# Tuning a nanobody against an Omp19-domain protein

A tryptophan on a β-strand is the landmark of this site, which also includes a largely nonpolar helix and an acidic loop. The target is the alkaline proteinase inhibitor/outer membrane lipoprotein Omp19 domain-containing protein from the Rhizobium/Agrobacterium group.

Target: MRVRGLGWVVFAVCLAASASGQLSAQEVGEAIVDATIGEWLIASEDGSVGCHIILGKDKTIGGRVVTEGKTCEAPWHDEIAAWDFSDPGIVLRDATRKQLVGFQEHEGGAWKTPMDVSPAIYFIPQPGSMDRIPTAKEAYGNWVLSDRKGKSLCHLSLLETVSKRLDDASAVELGKDCAASVKKTKIDAWQIAEIQLVIIGGEDWVYTMTPDKDGFVSDDGKFHLKRDE

Starting nanobody: QVQLVETGGGLVQPGGSLRLSCTASGFTFGPSMMNWVRQAPGKGLEWLSGIVTFKGTTYYADSVKGRFTISRDNAKNTLYLQMNSLQPDDTAVYFCARARMLSGGDLRFYWGQGTQVTVSS

Modelled complex:
């Protein structure tokens, strides 16, 4: 067992100590691996990469096995053979241990290539049906907000202009036909927050959405945005 | 950079309850294990509880099993420890700690500054 880190000295000693009911450093490591395996999405901010992969537990050359997910659109997708933890994140390697891409943990809940890599590529755990990250360019325009069954609740426009109320967000205009329940939220702003589209209203009302096919779905699955063409 | 800040400590009577919070900044809870650890006066560190992210599997030391509950709120980037049936020997500084896995099986730990819990009449 090896334990390292800056700011950390006392904890390293104590996890190595034996005690009844204590979790060993080996057991901590195994729990972290078990929490990390499964389906992940590799997605670039410009849309040129969108790839589902499965992080496996079995060891192989270069780390642990990677297998194909549902779909993969990436230039190097045939080369991905292994994953491993790194400092400060996760790396994907080919069959010869060459690093293909590395991801760092950052604020906002997804892992991302270093700041000097362009376009940025995100590594998103448990993506479900998500196949891309949203961009502001994709988001602006006219949309129909509907419920789970497809009933139209509101036509709204996501604008490029800055919100009058929130200087870090863009403005929303609601159409005349919005349901009373939508009007009560006082939606007036939107922004891209990392891997999500965020719709903002009054009294701290916030609704987060992720890409789903050619539109967006809320995190709770109750609402959809479809392009109003 | 990465910071962990514990709050919610204080003075409580024996048999009482207290809820500790640990708020993370500089990162969100990703694939890692979040832990509660305490240090009683004049003693070494004692690991109490851990929770792995995503799957939410929880772990407890025998000394606190049944009395303490670890949980998290990912939206608030916050870890909790609910402590019930507190006794004087639960008096300690309580620390929040994050464990990350590095290549080669190495673990890296990040620590908060701690919050004092005092159980006395």
């Amino acid at each position: 067992m090896r334990v390292r880190g800056l700011g950390w000295v006392v904890f390293a000693v104590c996890l190595a100590a034996s005690a009844s009911g204590q979790l060993s450093a080996q057991e901590v490591g195994e729990a972290i691996v078990d929490a990390t395996i499964g389906e992940w999405l590799i997605a670039s901010e410009d849309g040129s990469v969108g790839c589902h992969i499965i992080l496996g537990k079995d060891k192989t050359i270069g780390g642990r096995v990677v297998t194909e997910g549902k779909t993969c659109e990436a230039p190097w997708h045939d080369e991905i053979a292994a994953w491993d933890f790194s400092d400060p994140g996760i790396v994907l390697r080919d069959a010869t241990r060459k690093q293909l891409v590395g991801f760092q943990e950052h604020e906002g809940g997804a892992w991302k290539t270093p700041m000097d890599v362009s376009p940025a590529i995100y590594f998103i755990p448990q993506p479900g049906s998500m196949d891309r990250i949203p961009t502001a360019k994709e988001a602006y325009g006219n949309w129909v907000l509907s419920d789970r069954k497809g009933k139209s609740l509101c036509h709204l426009s996501l604008l490029e202009t800055v919100s009058k109320r929130l200087d870090d967000a863009s403005a929303v205009e609601l159409g005349k036909d919005c349901a009373a329940s939508v009007k009560k939220t006082k939606i007036d702003a939107w922004q891209i927050a990392e891997i999500q589209l965020v719709i903002i209203g009054g009294e701290d009302w916030v609704y987060t959405m992720t890409p789903d096919k050619d539109g967006f779905v809320s995190d709770d699955g109750k609402f959809h945005l479809k392009r109003d063409e | 950079q990465v910071q962990l800040v514990e709050t919610g400590g204080g003075l409580v009577q024996p048999g009482g309850s207290l809820r500790l919070s640990c708020t993370a900044s500089g990162f969100t809870f990703g694939p890692s294990m979040m832990n509660w650890v305490r240090q009683a006066p004049g003693k070494g560190l004692e690991w109490l509880s851990g929770i792995v992210t995503f799957k939410g599997t929880t772990y407890y030391a025998d000394s606190v099993k049944g009395r303490f509950t670890i949980s998290r709120d990912n939206a608030k980037n916050t870890l909790y420890l609910q402590m019930n049936s507190l006794q004087p020997d639960d008096t300690a500084v309580y620390f929040c700690a994050r464990a990350r896995m590095l290549s080669g099986g190495d673990l890296r730990f990040y620590w908060g500054q701690g919050t004092q819990v005092t159980v006395s009449s």

All structures and binding changes here are computed, not measured. Numbering is sequential along each chain and follows no antibody scheme. Changes are always in the binder, and each mutant is built on and compared with the parent, the best design so far.

## 1. F27R

F27 in CDR1 grazes target E105. Under F27R, predicted affinity hardly moves, so the parent stays. The arginine only brushes target E105 and E107, probably too loosely for its charge to pay off.

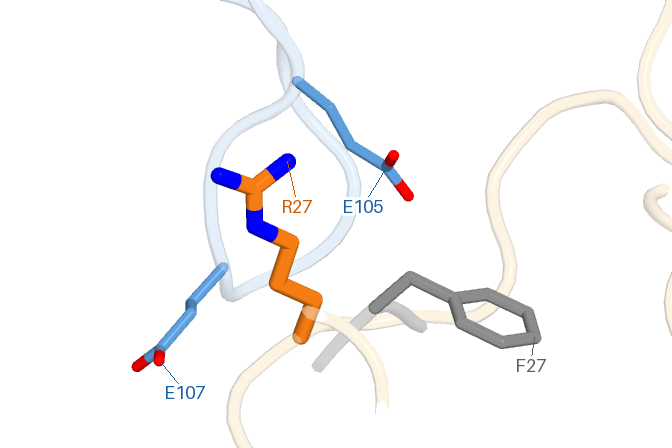
F27R near target E105 and E107, with the old side chain gray, the new one orange and target residues blue. The close-ups each come from a single predicted structure, whose polar contacts are dashed; a bond that most other predictions lack is treated as absent in the text.

## 2. P31G

P31 in CDR1 rests against target T36 and W111, the landmark tryptophan. With glycine, modelled binding holds about steady, and the parent stays. The mutant cannot be placed reliably, so contacts offer no explanation.

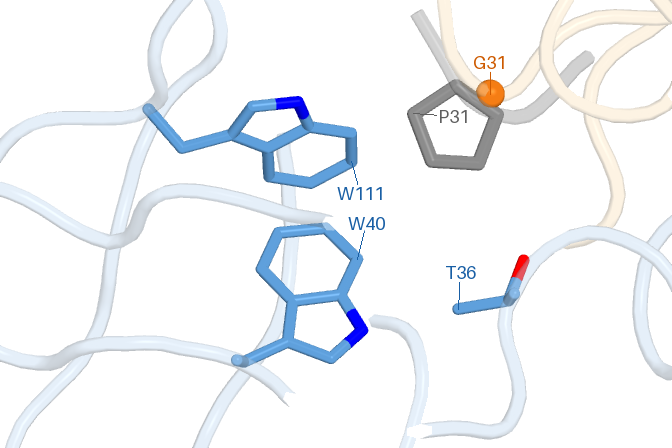
P31G overlaid on the parent's pose, with target T36, W40 and W111.

## 3. F109W

F109 in CDR3 lies against target V3, F11 and L15, with a backbone hydrogen bond to target R4. F109W behaves as an improved binder in the prediction and becomes the parent.

The tryptophan contacts target A12 and L15, while binder R100 gains a salt bridge to target D87. The larger ring may seat CDR3 better on this hydrophobic stretch.

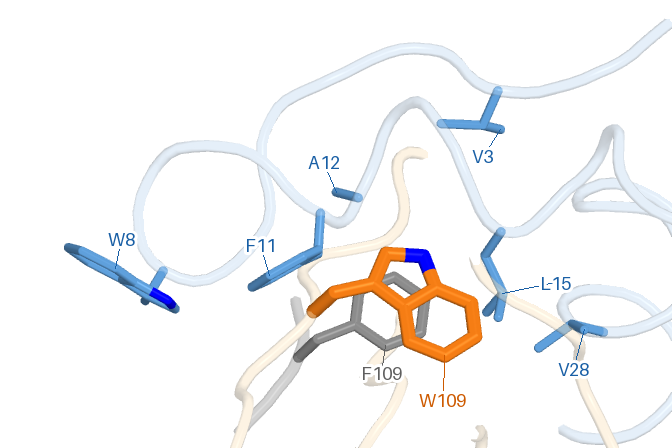
F109W with target V3, F11, A12 and L15.

## 4. P31D, S32T, V52S, G104P

In CDR1, P31 contacts target W111 and S32 grazes target I32. V52 in CDR2 sits on target A31 and A35, and G104 in CDR3 brushes target D84. Together, the changes produce a large loss in predicted binding and are dropped.

No dependable pose emerges. Polar groups at 31 and 52 may suit their nonpolar surroundings poorly, but no change is isolated.

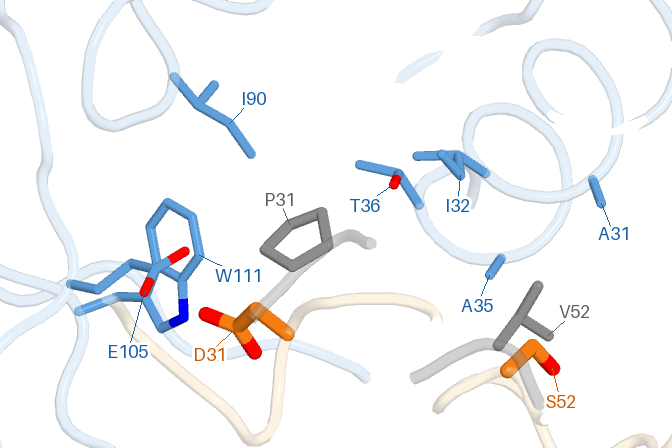
P31D and V52S overlaid on the parent's pose, with target A31, A35 and W111.

## 5. S32Y

S32 has only glancing contact with target I32. The tyrosine mutant is predicted to bind more loosely, so the parent stays. Y32 meets target E105 and hydrogen-bonds to it, but binder Y59 loses target L23. The new bond may not repay the disturbance elsewhere.

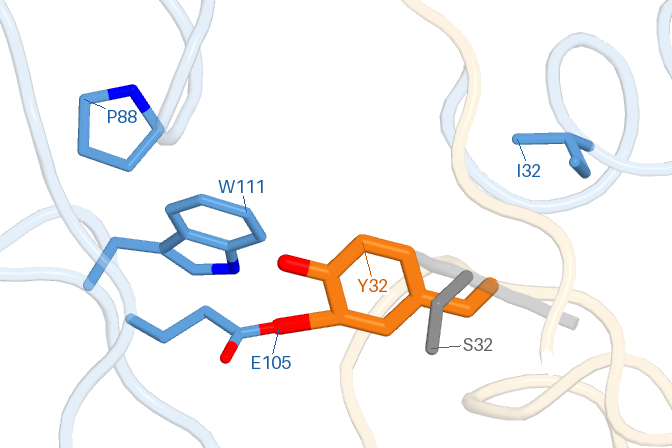
S32Y with target I32, E105 and W111.

## 6. V52F, S103N

V52 lies on the target helix at A31 and A35, while S103 in CDR3 skims target D84, F85 and R93. Under this pair, computed affinity falls steeply, and neither is kept. The pose is uncertain. Phenylalanine may crowd the helix, though S103N could contribute.

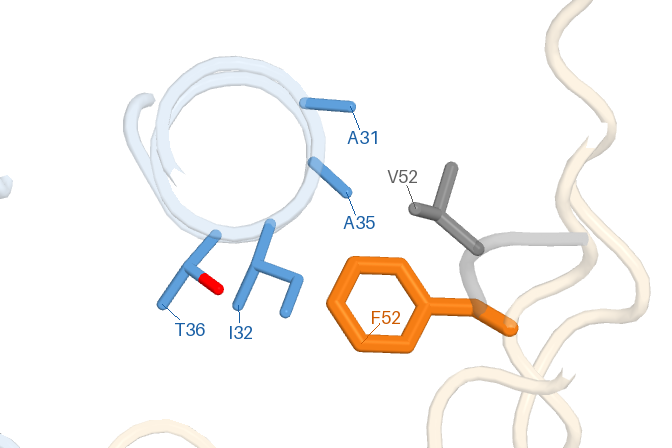
V52F with target A31, I32, A35 and T36.

## 7. P31F, R100D

P31 touches target W111. R100 in CDR3 holds the target's acidic loop through a salt bridge to D87, a hydrogen bond to the S86 backbone and contact with P88. With both changed, modelled binding rises, making this the parent.

The binder shifts, and F31 nestles among target T36, W40, F85, G89, I90 and W111. D100 has no lasting contact, while the backbones of binder F29 and G30 hydrogen-bond to target E105. Filling the hydrophobic pocket plausibly outweighs the lost salt bridge, although the two effects cannot be separated.

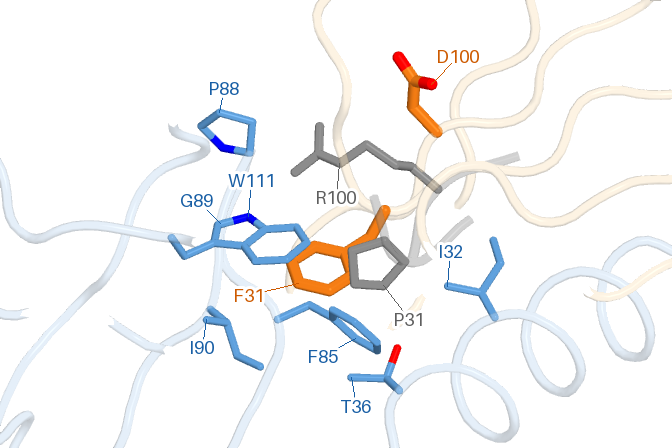
P31F and R100D with target T36, F85, P88, I90 and W111.

## 8. F29L, F31V

F29 in CDR1 leans on target E105 and W111, and F31 fills the pocket. The mutant behaves as a weaker binder in the model and is set aside.

L29 keeps only target E105. V31 gains target I32 but no longer reaches T36, W40 or G89. The smaller side chains probably bury less surface.

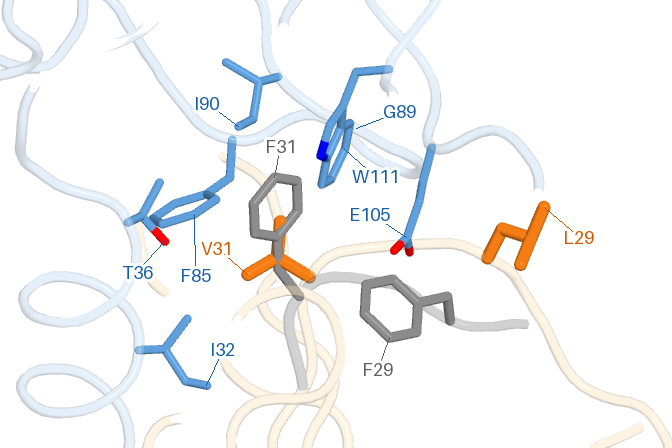
F31V and F29L with target I32, F85, I90, E105 and W111.

## 9. M101F

M101 in CDR3 fits against target G29, I32 and F85. Introducing phenylalanine produces a large predicted loss in binding, so methionine stays. There is no trustworthy pose, but a rigid ring may not fit where a flexible chain does.

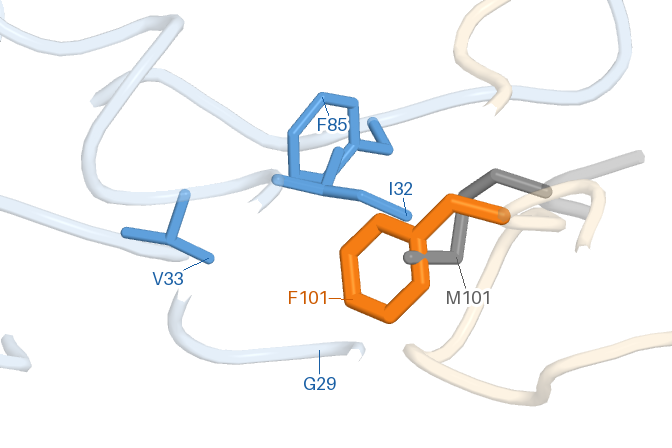
M101F with target G29, I32, V33 and F85.

## 10. F29Y, S103E

F29 contacts target E105 and W111, and S103 skims target F85, S86 and D87. This mutant is predicted to bind more tightly and becomes the parent.

In a shifted pose, Y29 rests on target E105, and E103 forms a salt bridge with target R93 despite the like charge of target D84 nearby. That bridge may help, though the tyrosine could too.

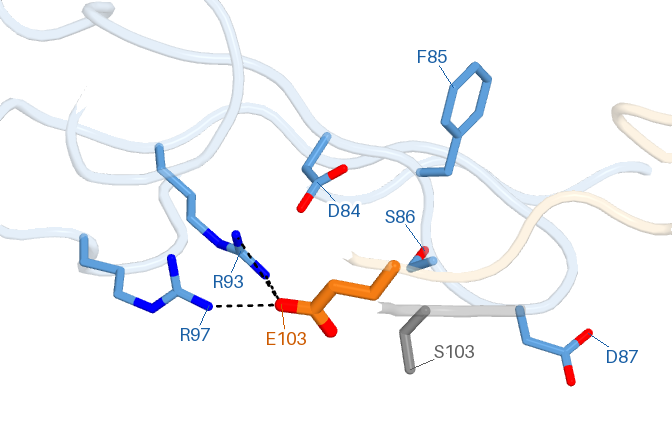
S103E with target D84, D87, R93 and R97.

## 11. S32Y, M34E, G104H, D106T

S32 grazes target I32, and the G104 backbone hydrogen-bonds to target D84. M34 in CDR1 and D106 in CDR3 have no stable target partner. Under these changes, predicted affinity moves upward, and all four carry forward.

None of the new side chains makes firm contact. The binder repositions, with Y29 trading target E105 for H106 and W111, and K55 hydrogen-bonding to the target I37 backbone. The benefit thus looks indirect. S32Y was unfavorable alone in an earlier parent, so either context matters or its companions offset it.

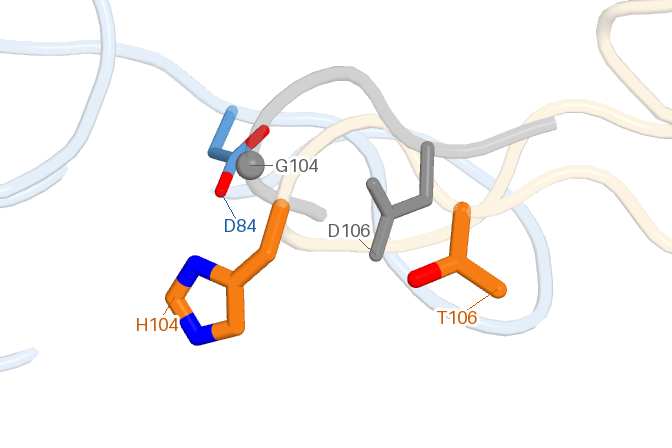
G104H and D106T with target D84.

## 12. K55M, W109M

K55 in CDR2 hydrogen-bonds to the target backbone at A35 and I37 and touches target Q126. W109 now sits on target V28. With two methionines, modelled binding drops, and the parent stays.

M55 contacts target A35, P125 and Q126 without those hydrogen bonds, and M109 finds no consistent partner. Either loss could explain the drop.

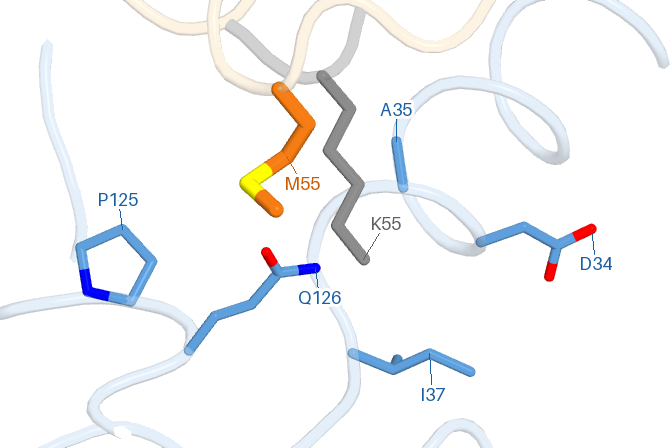
K55M with target A35, I37, P125 and Q126.

## 13. F31L, Y32F, L107I, R108Q

F31 occupies the pocket and Y32 grazes target I32. In CDR3, L107 rests on target A25 and V28, and R108 forms a salt bridge with target D87. The mutant behaves as a much weaker binder in the prediction and is discarded.

L31 retains only target F85, I90 and W111, while F32 still grazes target I32. I107 merely skims the helix, and Q108 loses the bridge. Several losses probably add up.

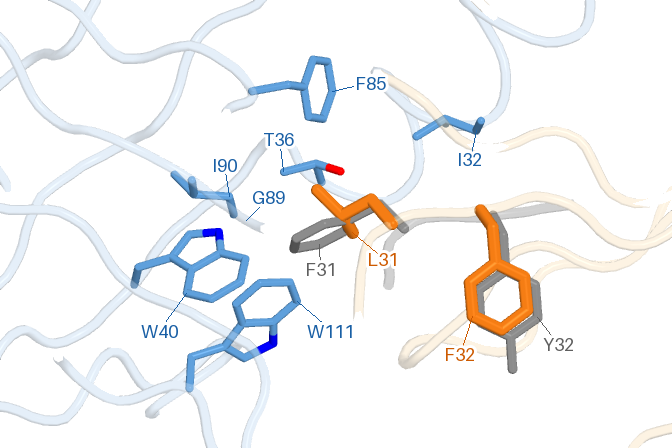
F31L and Y32F with target I32, W40, F85, I90 and W111.

## 14. Y29K, F31L, Y59L, E103V

Y29 lies on target H106 and W111, F31 in the pocket, and Y59 of CDR2 on target A31. E103 now only brushes target D84, F85, S86 and R93. Introduced together, the changes produce a large loss in computed binding, and none is kept.

K29 moves to target E105, L31 again underfills the pocket, L59 scarcely reaches target A31, and V103 meets target S86 and D87. Losing the aromatic rings is a plausible cause.

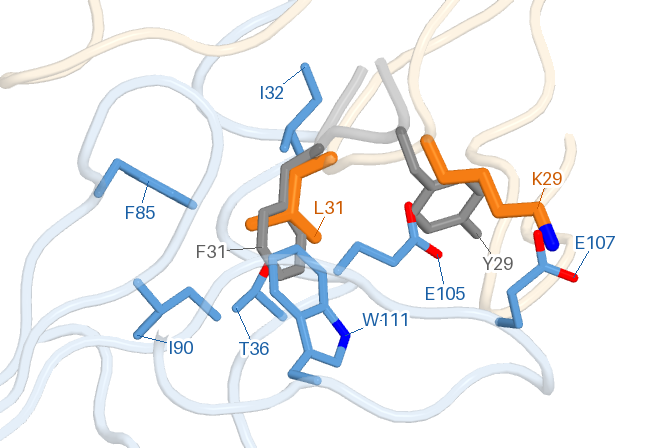
F31L and Y29K with target F85, I90, E105 and W111.

## 15. L107I

L107 sits against target A25 and V28. The isoleucine mutant is predicted to bind more loosely, so leucine stays.

I107 only skims target A25, V28 and G29. As the pose adjusts, CDR1 gains contact with target E105, but Y29 loses target W111 and K55 its bond to target I37. Branching nearer the backbone seems to fit this helix less well.

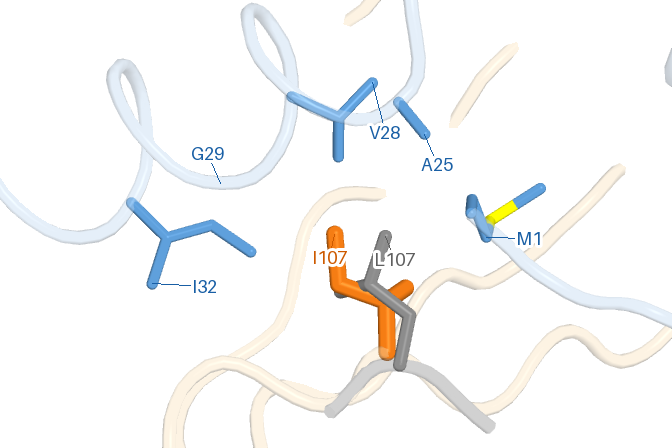
L107I with target A25, V28 and G29.

## What the target wants

The best design is mutant 11, predicted to bind far better than the start, with moderate confidence in its interface. It carries F29Y, P31F, S32Y, M34E, R100D, S103E, G104H, D106T and F109W.

Best design: QVQLVETGGGLVQPGGSLRLSCTASGFTYGFYMENWVRQAPGKGLEWLSGIVTFKGTTYYADSVKGRFTISRDNAKNTLYLQMNSLQPDDTAVYFCARADMLEHGTLRWYWGQGTQVTVSS

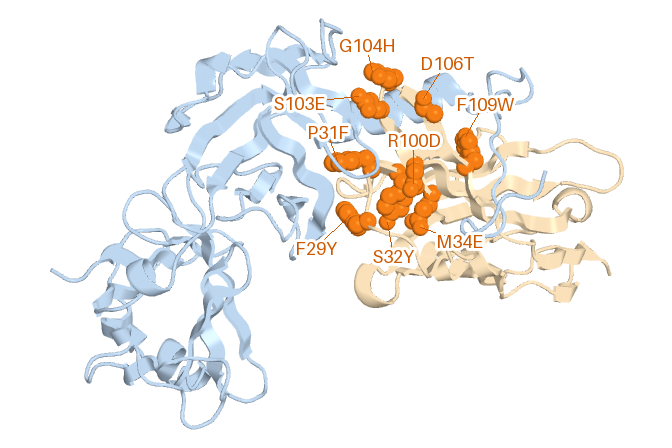
The final complex, with the target pale blue, the binder pale orange and side chains that differ from the start as orange spheres.

The predictions favor aromatics in CDR1: phenylalanine at 31 for the pocket lined by target W40, F85, I90 and W111, and a ring at 29 beside target W111. Along the target helix, they favor compact V52, flexible M101, leucine at 107 and tryptophan at 109. Binder K55 adds hydrogen bonds to the target backbone, and binder R108 pairs with target D87.

The preferences at 101, 107 and 109 rest on single changes, while the others are inferred from combinations. The predictions argue against trimming F31 to valine or leucine, making 52 bulky or polar, and removing the charges at 55 and 108. They also suggest that hydrophobicity alone is not enough, since M101F and even L107I lose predicted binding.